# Antibody variants against a winged helix protein

The target was a winged helix DNA-binding domain-containing protein from Bacteroidota.

Target sequence: MGLIDNINKLFDHRIRLGIMSILMVNEEVDFNRLKELLNVTDGNLASHTKTLEKAEYIKIEKSFIGKKPNTRYAATPLGKLSFKKHIEALENIIKNQN

Starting antibody Fv: VH: QVQLQESGPGLVKPSETLSLTCTVSGFSISKGQWHWVRQAPGKGLEWLGVIAVDGGTLYNTPFTSRLTISVDTSKNQFSLKLSSVTAADTAVYYCARQGKLPLDHWGQGTLVTVSS VL: EIVLTQSPDFQSVTPKEKVTITCRASQSIGTWLHWYQQKPDQSPKLLIKHASTLQSGIPSRFSGSGSGTDFTLTINSLEAEDAATYYCQQYKDLPLTFGQGTKLEIK

Predicted structure:
Amino acid sequence: MGLIDNINKLFDHRIRLGIMSILMVNEEVDFNRLKELLNVTDGNLASHTKTLEKAEYIKIEKSFIGKKPNTRYAATPLGKLSFKKHIEALENIIKNQN
Amino acid sequence: QVQLQESGPGLVKPSETLSLTCTVSGFSISKGQWHWVRQAPGKGLEWLGVIAVDGGTLYNTPFTSRLTISVDTSKNQFSLKLSSVTAADTAVYYCARQGKLPLDHWGQGTLVTVSS
Amino acid sequence: EIVLTQSPDFQSVTPKEKVTITCRASQSIGTWLHWYQQKPDQSPKLLIKHASTLQSGIPSRFSGSGSGTDFTLTINSLEAEDAATYYCQQYKDLPLTFGQGTKLEIK
Repeated sequence: MGLIDNINKLFDHRIRLGIMSILMVNEEVDFNRLKELLNVTDGNLASHTKTLEKAEYIKIEKSFIGKKPNTRYAATPLGKLSFKKHIEALENIIKNQN
Repeated sequence: QVQLQESGPGLVKPSETLSLTCTVSGFSISKGQWHWVRQAPGKGLEWLGVIAVDGGTLYNTPFTSRLTISVDTSKNQFSLKLSSVTAADTAVYYCARQGKLPLDHWGQGTLVTVSS
Repeated sequence: EIVLTQSPDFQSVTPKEKVTITCRASQSIGTWLHWYQQKPDQSPKLLIKHASTLQSGIPSRFSGSGSGTDFTLTINSLEAEDAATYYCQQYKDLPLTFGQGTKLEIK
């Protein structure tokens, strides 16, 4: 097994890395808050969250607050596990430099 | 239409390895997340583990030392190996697909008996 | 590990009656709770997903409710074919766990 074999390509993008990082420490986050924290456009955020949803790393729930639509995001169990493994893989690369 | 079918020996001797294969049709195995669940006679359902779309595996705690789940994308199959079996491992074994968290498609199940 | 406790373990029921089965989680799982039906000698079948969403192809006499720690599966006007064992299941956290099951039999 190579040094980078445990790096997950779906998390090897700055925006998807950011999404998962936020969802690891927040039980649920809405669209506007996620967009604000990442400083990205609506379309860019929607594209990356769709990619993570297709892998079942996040759950997307659509609802309403009053009359306004509200999209909320949470990490799934496999998303959390896979992201933890990704972080551990990066730590192992650093530790194995000596 | 997604269908799952378990196959493998119905009788396994104690201390040997239980080996089962689930054949998936109507869906690409590389795009899904695949579970094994078992049910001892007259008992409830017990989750064994999952193989994720990225090939990563997670096993239920009692099985971490004995269980291996793997995938063969060329055959559209995933498999279970449980080593060092005892009579306590006698059960019906089900394979299942995860669909937006719940297990939305199940195989028919196959009984594996552990006996001398 | 999240423990799911179902009640009752067993219930003998009369057709056309309303049946209620409960599932209690050892910690909050939001709406990340699913229900399965298992008829004798058959594999489990998904009935209700995400606490209250009816799976496609499931009769409307089945419904689910609840959030957090307390969940309910309801069968309005029981039919003879509903004799089965019912399981709740969570996958909010690992490991995936099932309730112990509730067996319904026809009187």

Numbering is sequential along each chain, with no antibody scheme applied. Binder residues are labelled heavy or light. Every structure and effect described here was computed, and none has been confirmed by experiment.

The site joined a target helix bearing Pro77, Leu78, Leu81 and Ser82 to a loop around Glu56 and strands bearing Lys59 and Ala74. Heavy CDR-H2 lay against the helix, CDR-H1 reached target Ala55 and Leu78, and CDR-H3 hydrogen bonded to target Glu56. The light chain covered target Lys59, Ala74, Thr76 and Pro77, and formed a salt bridge with target Glu27.

## 1. Heavy D54S and light D93S

Together, heavy D54S and light D93S sharply reduced predicted binding. Heavy Asp54 had hydrogen bonded to target Ser82, while light Asp93 only grazed target Pro77 and Lys80. The variant could not be placed reliably on the target, and this pair alone did not show which mutation was responsible. The starting design was retained.

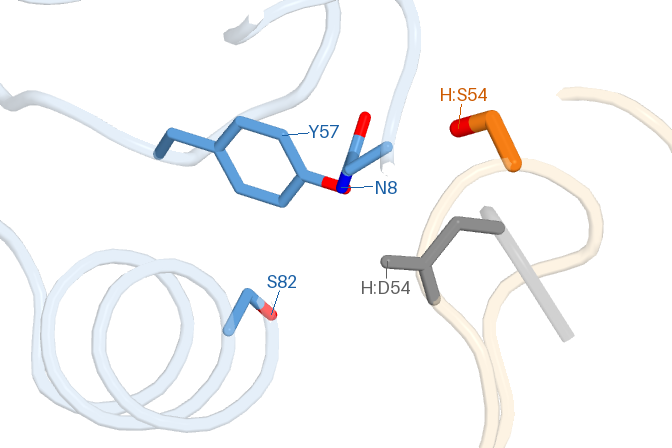
Heavy D54S, with the old side chain in gray, the new one in orange, and target Asn8, Tyr57 and Ser82 in blue. The close-ups each come from a single predicted structure, whose polar contacts are dashed; the text follows the consensus of the predictions, so the two can differ.

## 2. Heavy G56V

With heavy G56V, predicted affinity increased. Heavy Gly56 in CDR-H2 had only brushed target Lys85, whereas valine rested against target Leu81. Adding a small hydrophobic side chain probably helped bury that leucine. This variant became the best design so far.

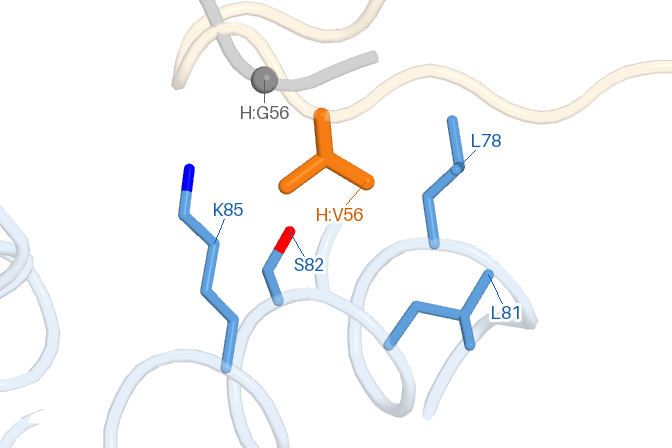
Heavy G56V beside target Leu78, Leu81, Ser82 and Lys85.

## 3. Heavy V50Y

Heavy V50Y was predicted to impair binding and was dropped. The CDR-H2 valine had sat against target Leu78, and tyrosine reached both this residue and target Leu81. Wider contact need not mean a better fit: the ring may have crowded the site or buried its hydroxyl unfavorably.

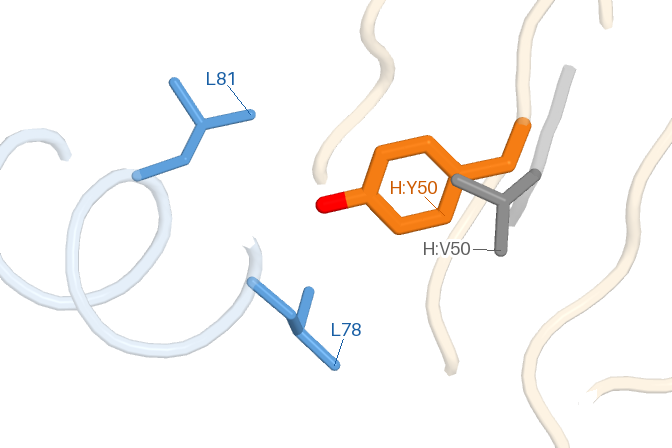
Heavy V50Y with target Leu78 and Leu81.

## 4. Heavy K100G

Predicted binding was essentially unchanged by heavy K100G, so lysine stayed. This CDR-H3 position hydrogen bonded to target Glu56 through its backbone both before and after the mutation. A backbone bond can survive the loss of a side chain, which likely explains the tolerance.

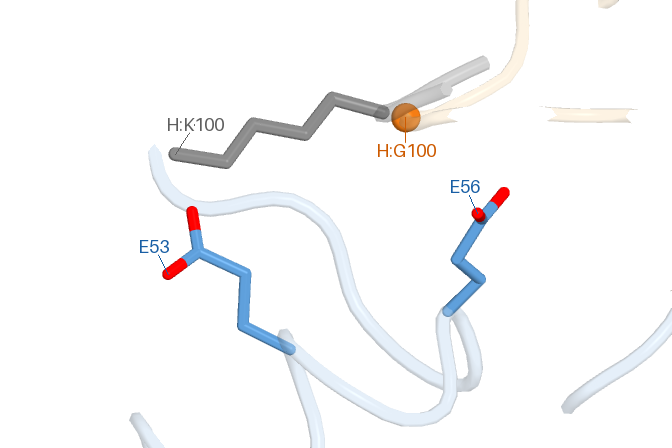
Heavy K100G near target Glu53 and Glu56.

## 5. Light D93L

Light D93L left computed binding about level and was not adopted. The CDR-L3 aspartate had skimmed target Pro77, and leucine found no lasting partner. Elsewhere, heavy Leu58 gained contact with target Leu78, without evident benefit. A hydrophobic side chain presumably offers little unless it has a surface to cover.

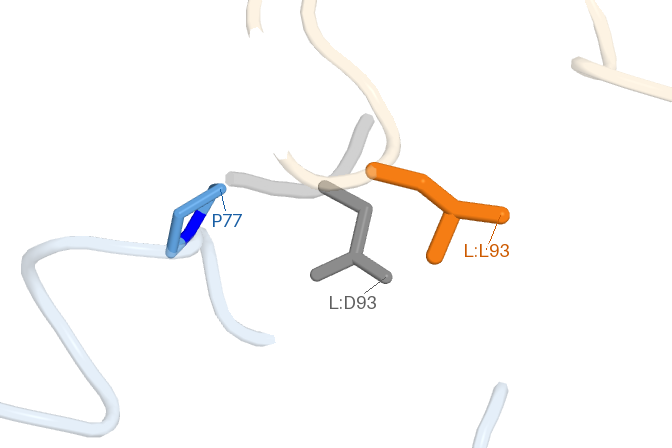
Light D93L and target Pro77.

## 6. Heavy L101G

Computed binding went down with heavy L101G, and leucine was kept. In CDR-H3, it had leaned on target Lys59 and Thr76 while its backbone bonded to target Glu56. Glycine preserved only the backbone bond. New contacts, from heavy Gln33 to target Glu56 and from heavy Leu58 to target Leu78, apparently did not make up for the lost packing.

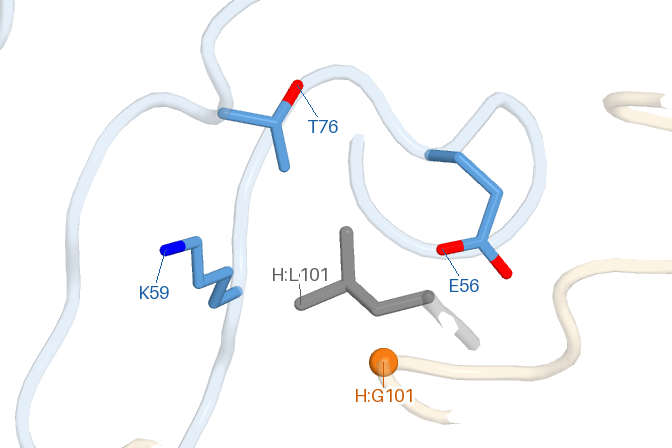
Heavy L101G with target Glu56, Lys59 and Thr76.

## 7. Light L94R

Light L94R was expected to hurt binding and was set aside. The CDR-L3 leucine had nestled against target Pro77, but arginine made only glancing contact with target Pro77 and Leu81. A charged, flexible side chain seems a poor match for this nonpolar patch.

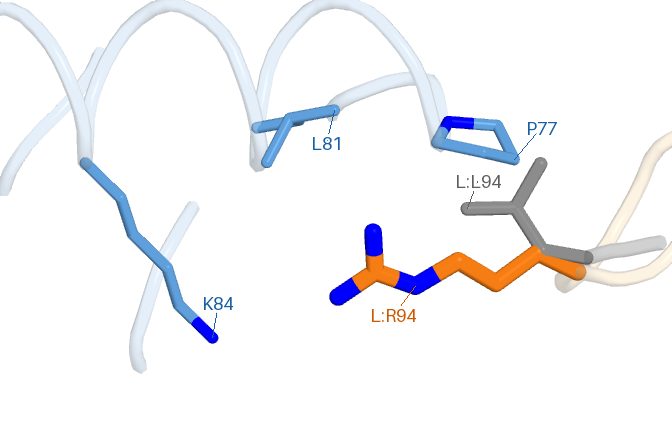
Light L94R near target Pro77, Leu81 and Lys84.

## 8. Light D93S

On its own, light D93S made no appreciable difference to predicted affinity and was not carried forward. Serine lost the faint contact with target Pro77 and formed no stable replacement. This points to heavy D54S as the likely cause of the drop in variant 1, although that variant lacked heavy G56V.

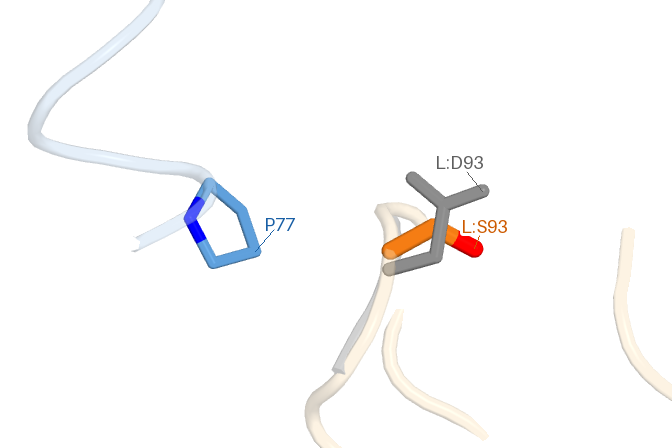
Light D93S and target Pro77.

## 9. Light Y91R

Predicted affinity decreased steeply with light Y91R, which was discarded. The CDR-L3 tyrosine had lain against target Pro77, and aromatic rings often pair well with proline. Arginine may have lost that fit while introducing a hard-to-bury charge, but there was no dependable model of the complex to inspect.

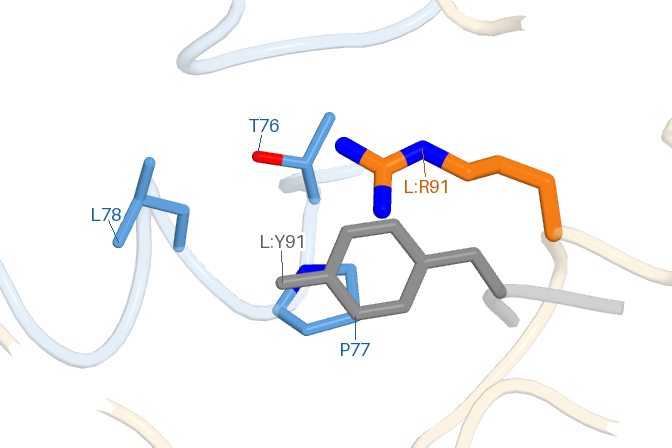
Light Y91R beside target Thr76, Pro77 and Leu78.

## 10. Heavy L101D and light W32D

Combining heavy L101D with light W32D greatly reduced predicted binding, and neither was kept. Heavy Leu101 had covered target Lys59 and Thr76, while light Trp32 in CDR-L1 spanned both and target Ala74. The variant's placement was uncertain. Short, charged aspartates probably could not replace that broad packing, even near a lysine, though their separate effects are unknown.

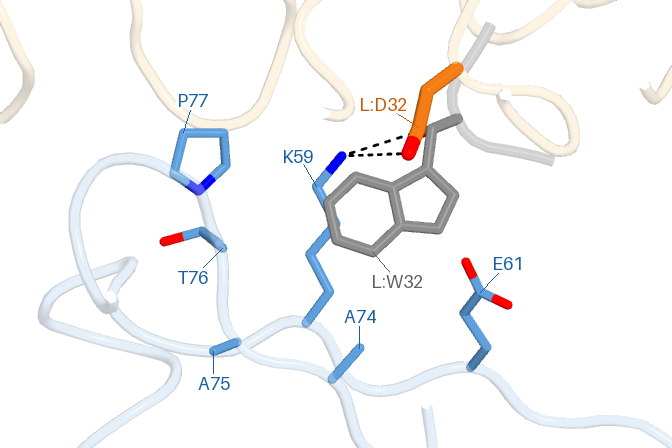
Light W32D with target Lys59, Glu61, Ala74, Ala75, Thr76 and Pro77.

## 11. Heavy L101V

Heavy L101V was predicted to impair binding severely, so leucine again remained. No trustworthy arrangement of the complex emerged. Like glycine, valine may have lacked the reach to cover target Lys59 and Thr76. Its branching near the backbone might also have disturbed the bond to target Glu56, but the contacts do not establish why it fared worse than glycine.

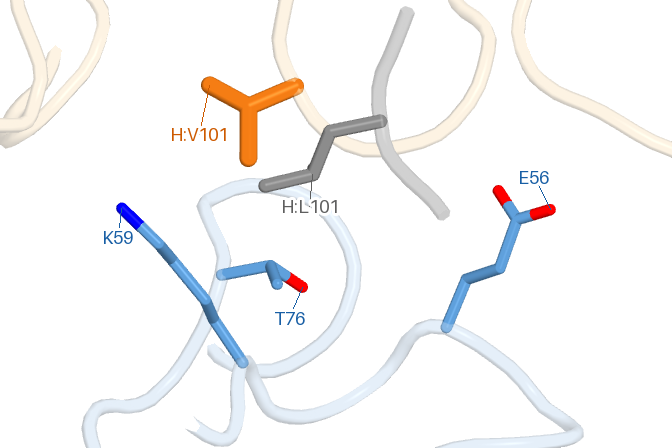
Heavy L101V beside target Glu56, Lys59 and Thr76.

## 12. Light T31Y and light W32Q

When light T31Y and W32Q were made together, computed binding fell sharply, and the pair was dropped. Light Thr31 had hydrogen bonded to target Lys59 and Glu61, next to the surface covered by light Trp32. Losing either those bonds or the large ring could have mattered, and the variant's geometry was too uncertain to interpret.

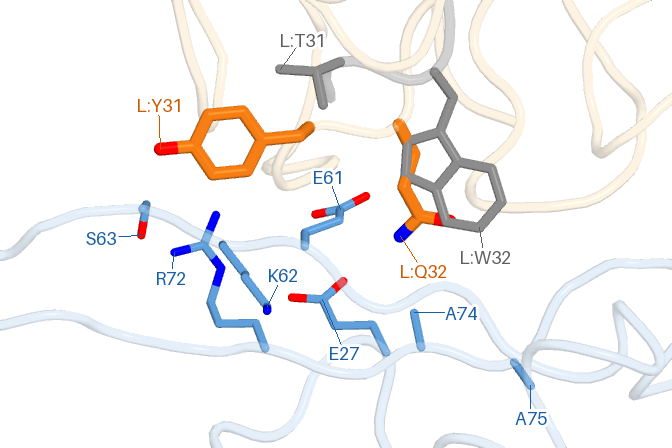
Light T31Y and W32Q with target residues including Glu27, Glu61, Arg72 and Ala74.

## 13. Heavy Q33H and heavy V53R

When heavy Q33H and V53R were made together, predicted binding improved greatly. In the best design so far, heavy Gln33 in CDR-H1 had simply rested on target Leu78. Histidine kept that contact, pressed against target Glu56 and hydrogen bonded to the backbone of target Ala55, as glutamine had in the starting design.

In CDR-H2, heavy Val53 had scarcely reached target Tyr57, whereas the longer arginine lay against target Ala55 and Tyr57. Fuller coverage of this region plausibly explains the gain, but neither mutation can be credited alone. Both were carried forward.

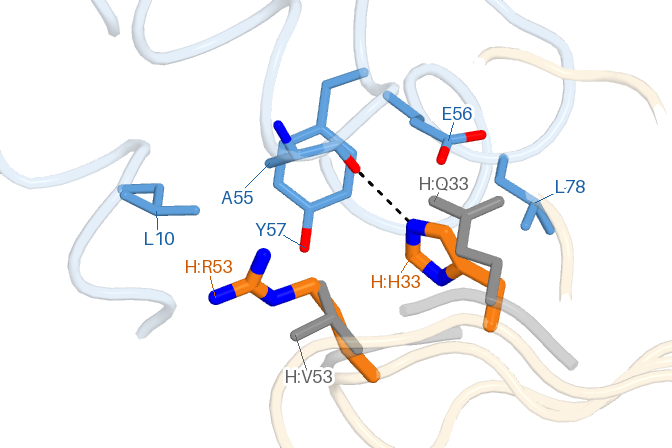
Heavy Q33H and V53R with target Leu10, Ala55, Glu56, Tyr57 and Leu78.

## 14. Heavy D54T

Heavy D54T caused a large decrease in predicted affinity and was rejected. Aspartate had hydrogen bonded to target Ser82 and, through its backbone, to target Lys85. Threonine merely brushed target Asn8 and Tyr57. Heavy Ala52 also lost contact with target Leu78, and heavy Arg53 with target Ala55 and Tyr57. Consistent with variant 1, aspartate appeared to anchor CDR-H2 in a way that small hydroxyl side chains could not.

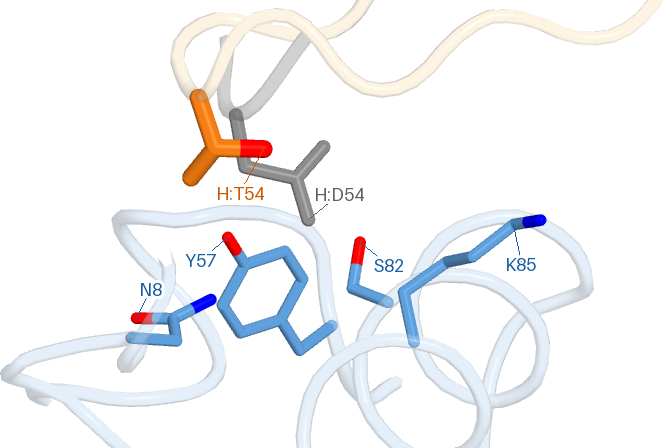
Heavy D54T near target Asn8, Tyr57, Ser82 and Lys85.

## 15. Heavy L58A

Computed binding went up with heavy L58A, which was kept. The CDR-H2 leucine had sat against target Leu81, and alanine hardly reached it. The contacts do not explain the gain, though relief of crowding is one possibility.

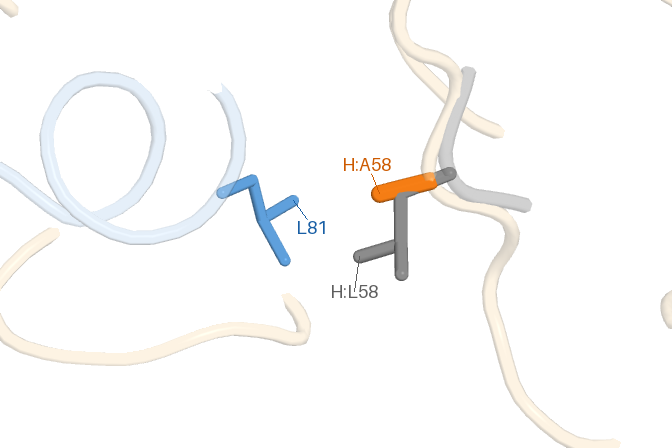
Heavy L58A and target Leu81.

## The final design

Variant 15 was the best overall, carrying heavy Q33H, V53R, G56V and L58A with an unchanged light chain. Its predicted binding was far better than that of the start, and its interface was modelled with confidence.

Final sequence: VH: QVQLQESGPGLVKPSETLSLTCTVSGFSISKGHWHWVRQAPGKGLEWLGVIARDGVTAYNTPFTSRLTISVDTSKNQFSLKLSSVTAADTAVYYCARQGKLPLDHWGQGTLVTVSS VL: EIVLTQSPDFQSVTPKEKVTITCRASQSIGTWLHWYQQKPDQSPKLLIKHASTLQSGIPSRFSGSGSGTDFTLTINSLEAEDAATYYCQQYKDLPLTFGQGTKLEIK

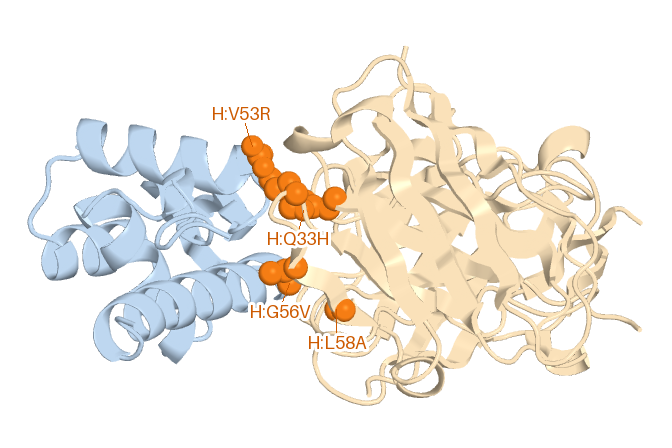
The final complex, with the target in pale blue, the binder in pale orange and the side chains that differ from the start as orange spheres.

## What this target wants from a binder

Along the target helix, the predictions favor compact nonpolar side chains: heavy Val50 and Ala52 against target Leu78, heavy Val56 against target Leu81 and Lys85, and a small heavy Ala58 nearby. They also favor heavy Asp54 as a hydrogen bonding anchor at target Ser82, and aromatic light Tyr91 with hydrophobic light Leu94 around target Pro77.

Around target Ala55 to Tyr57, the preferred combination was heavy His33 with Arg53, alongside CDR-H3 hydrogen bonds to target Glu56. Target Lys59 and Thr76 were best covered by large hydrophobic residues, heavy Leu101 and light Trp32, with polar light Thr31 beside them.

Heavy position 100 and light position 93 tolerated the substitutions tried. The predictions argue against tyrosine at heavy 50, replacing heavy Asp54, shortening heavy Leu101, or placing arginine at light 91 or 94. Replacing light Trp32 also looks risky, although it was only changed together with other mutations.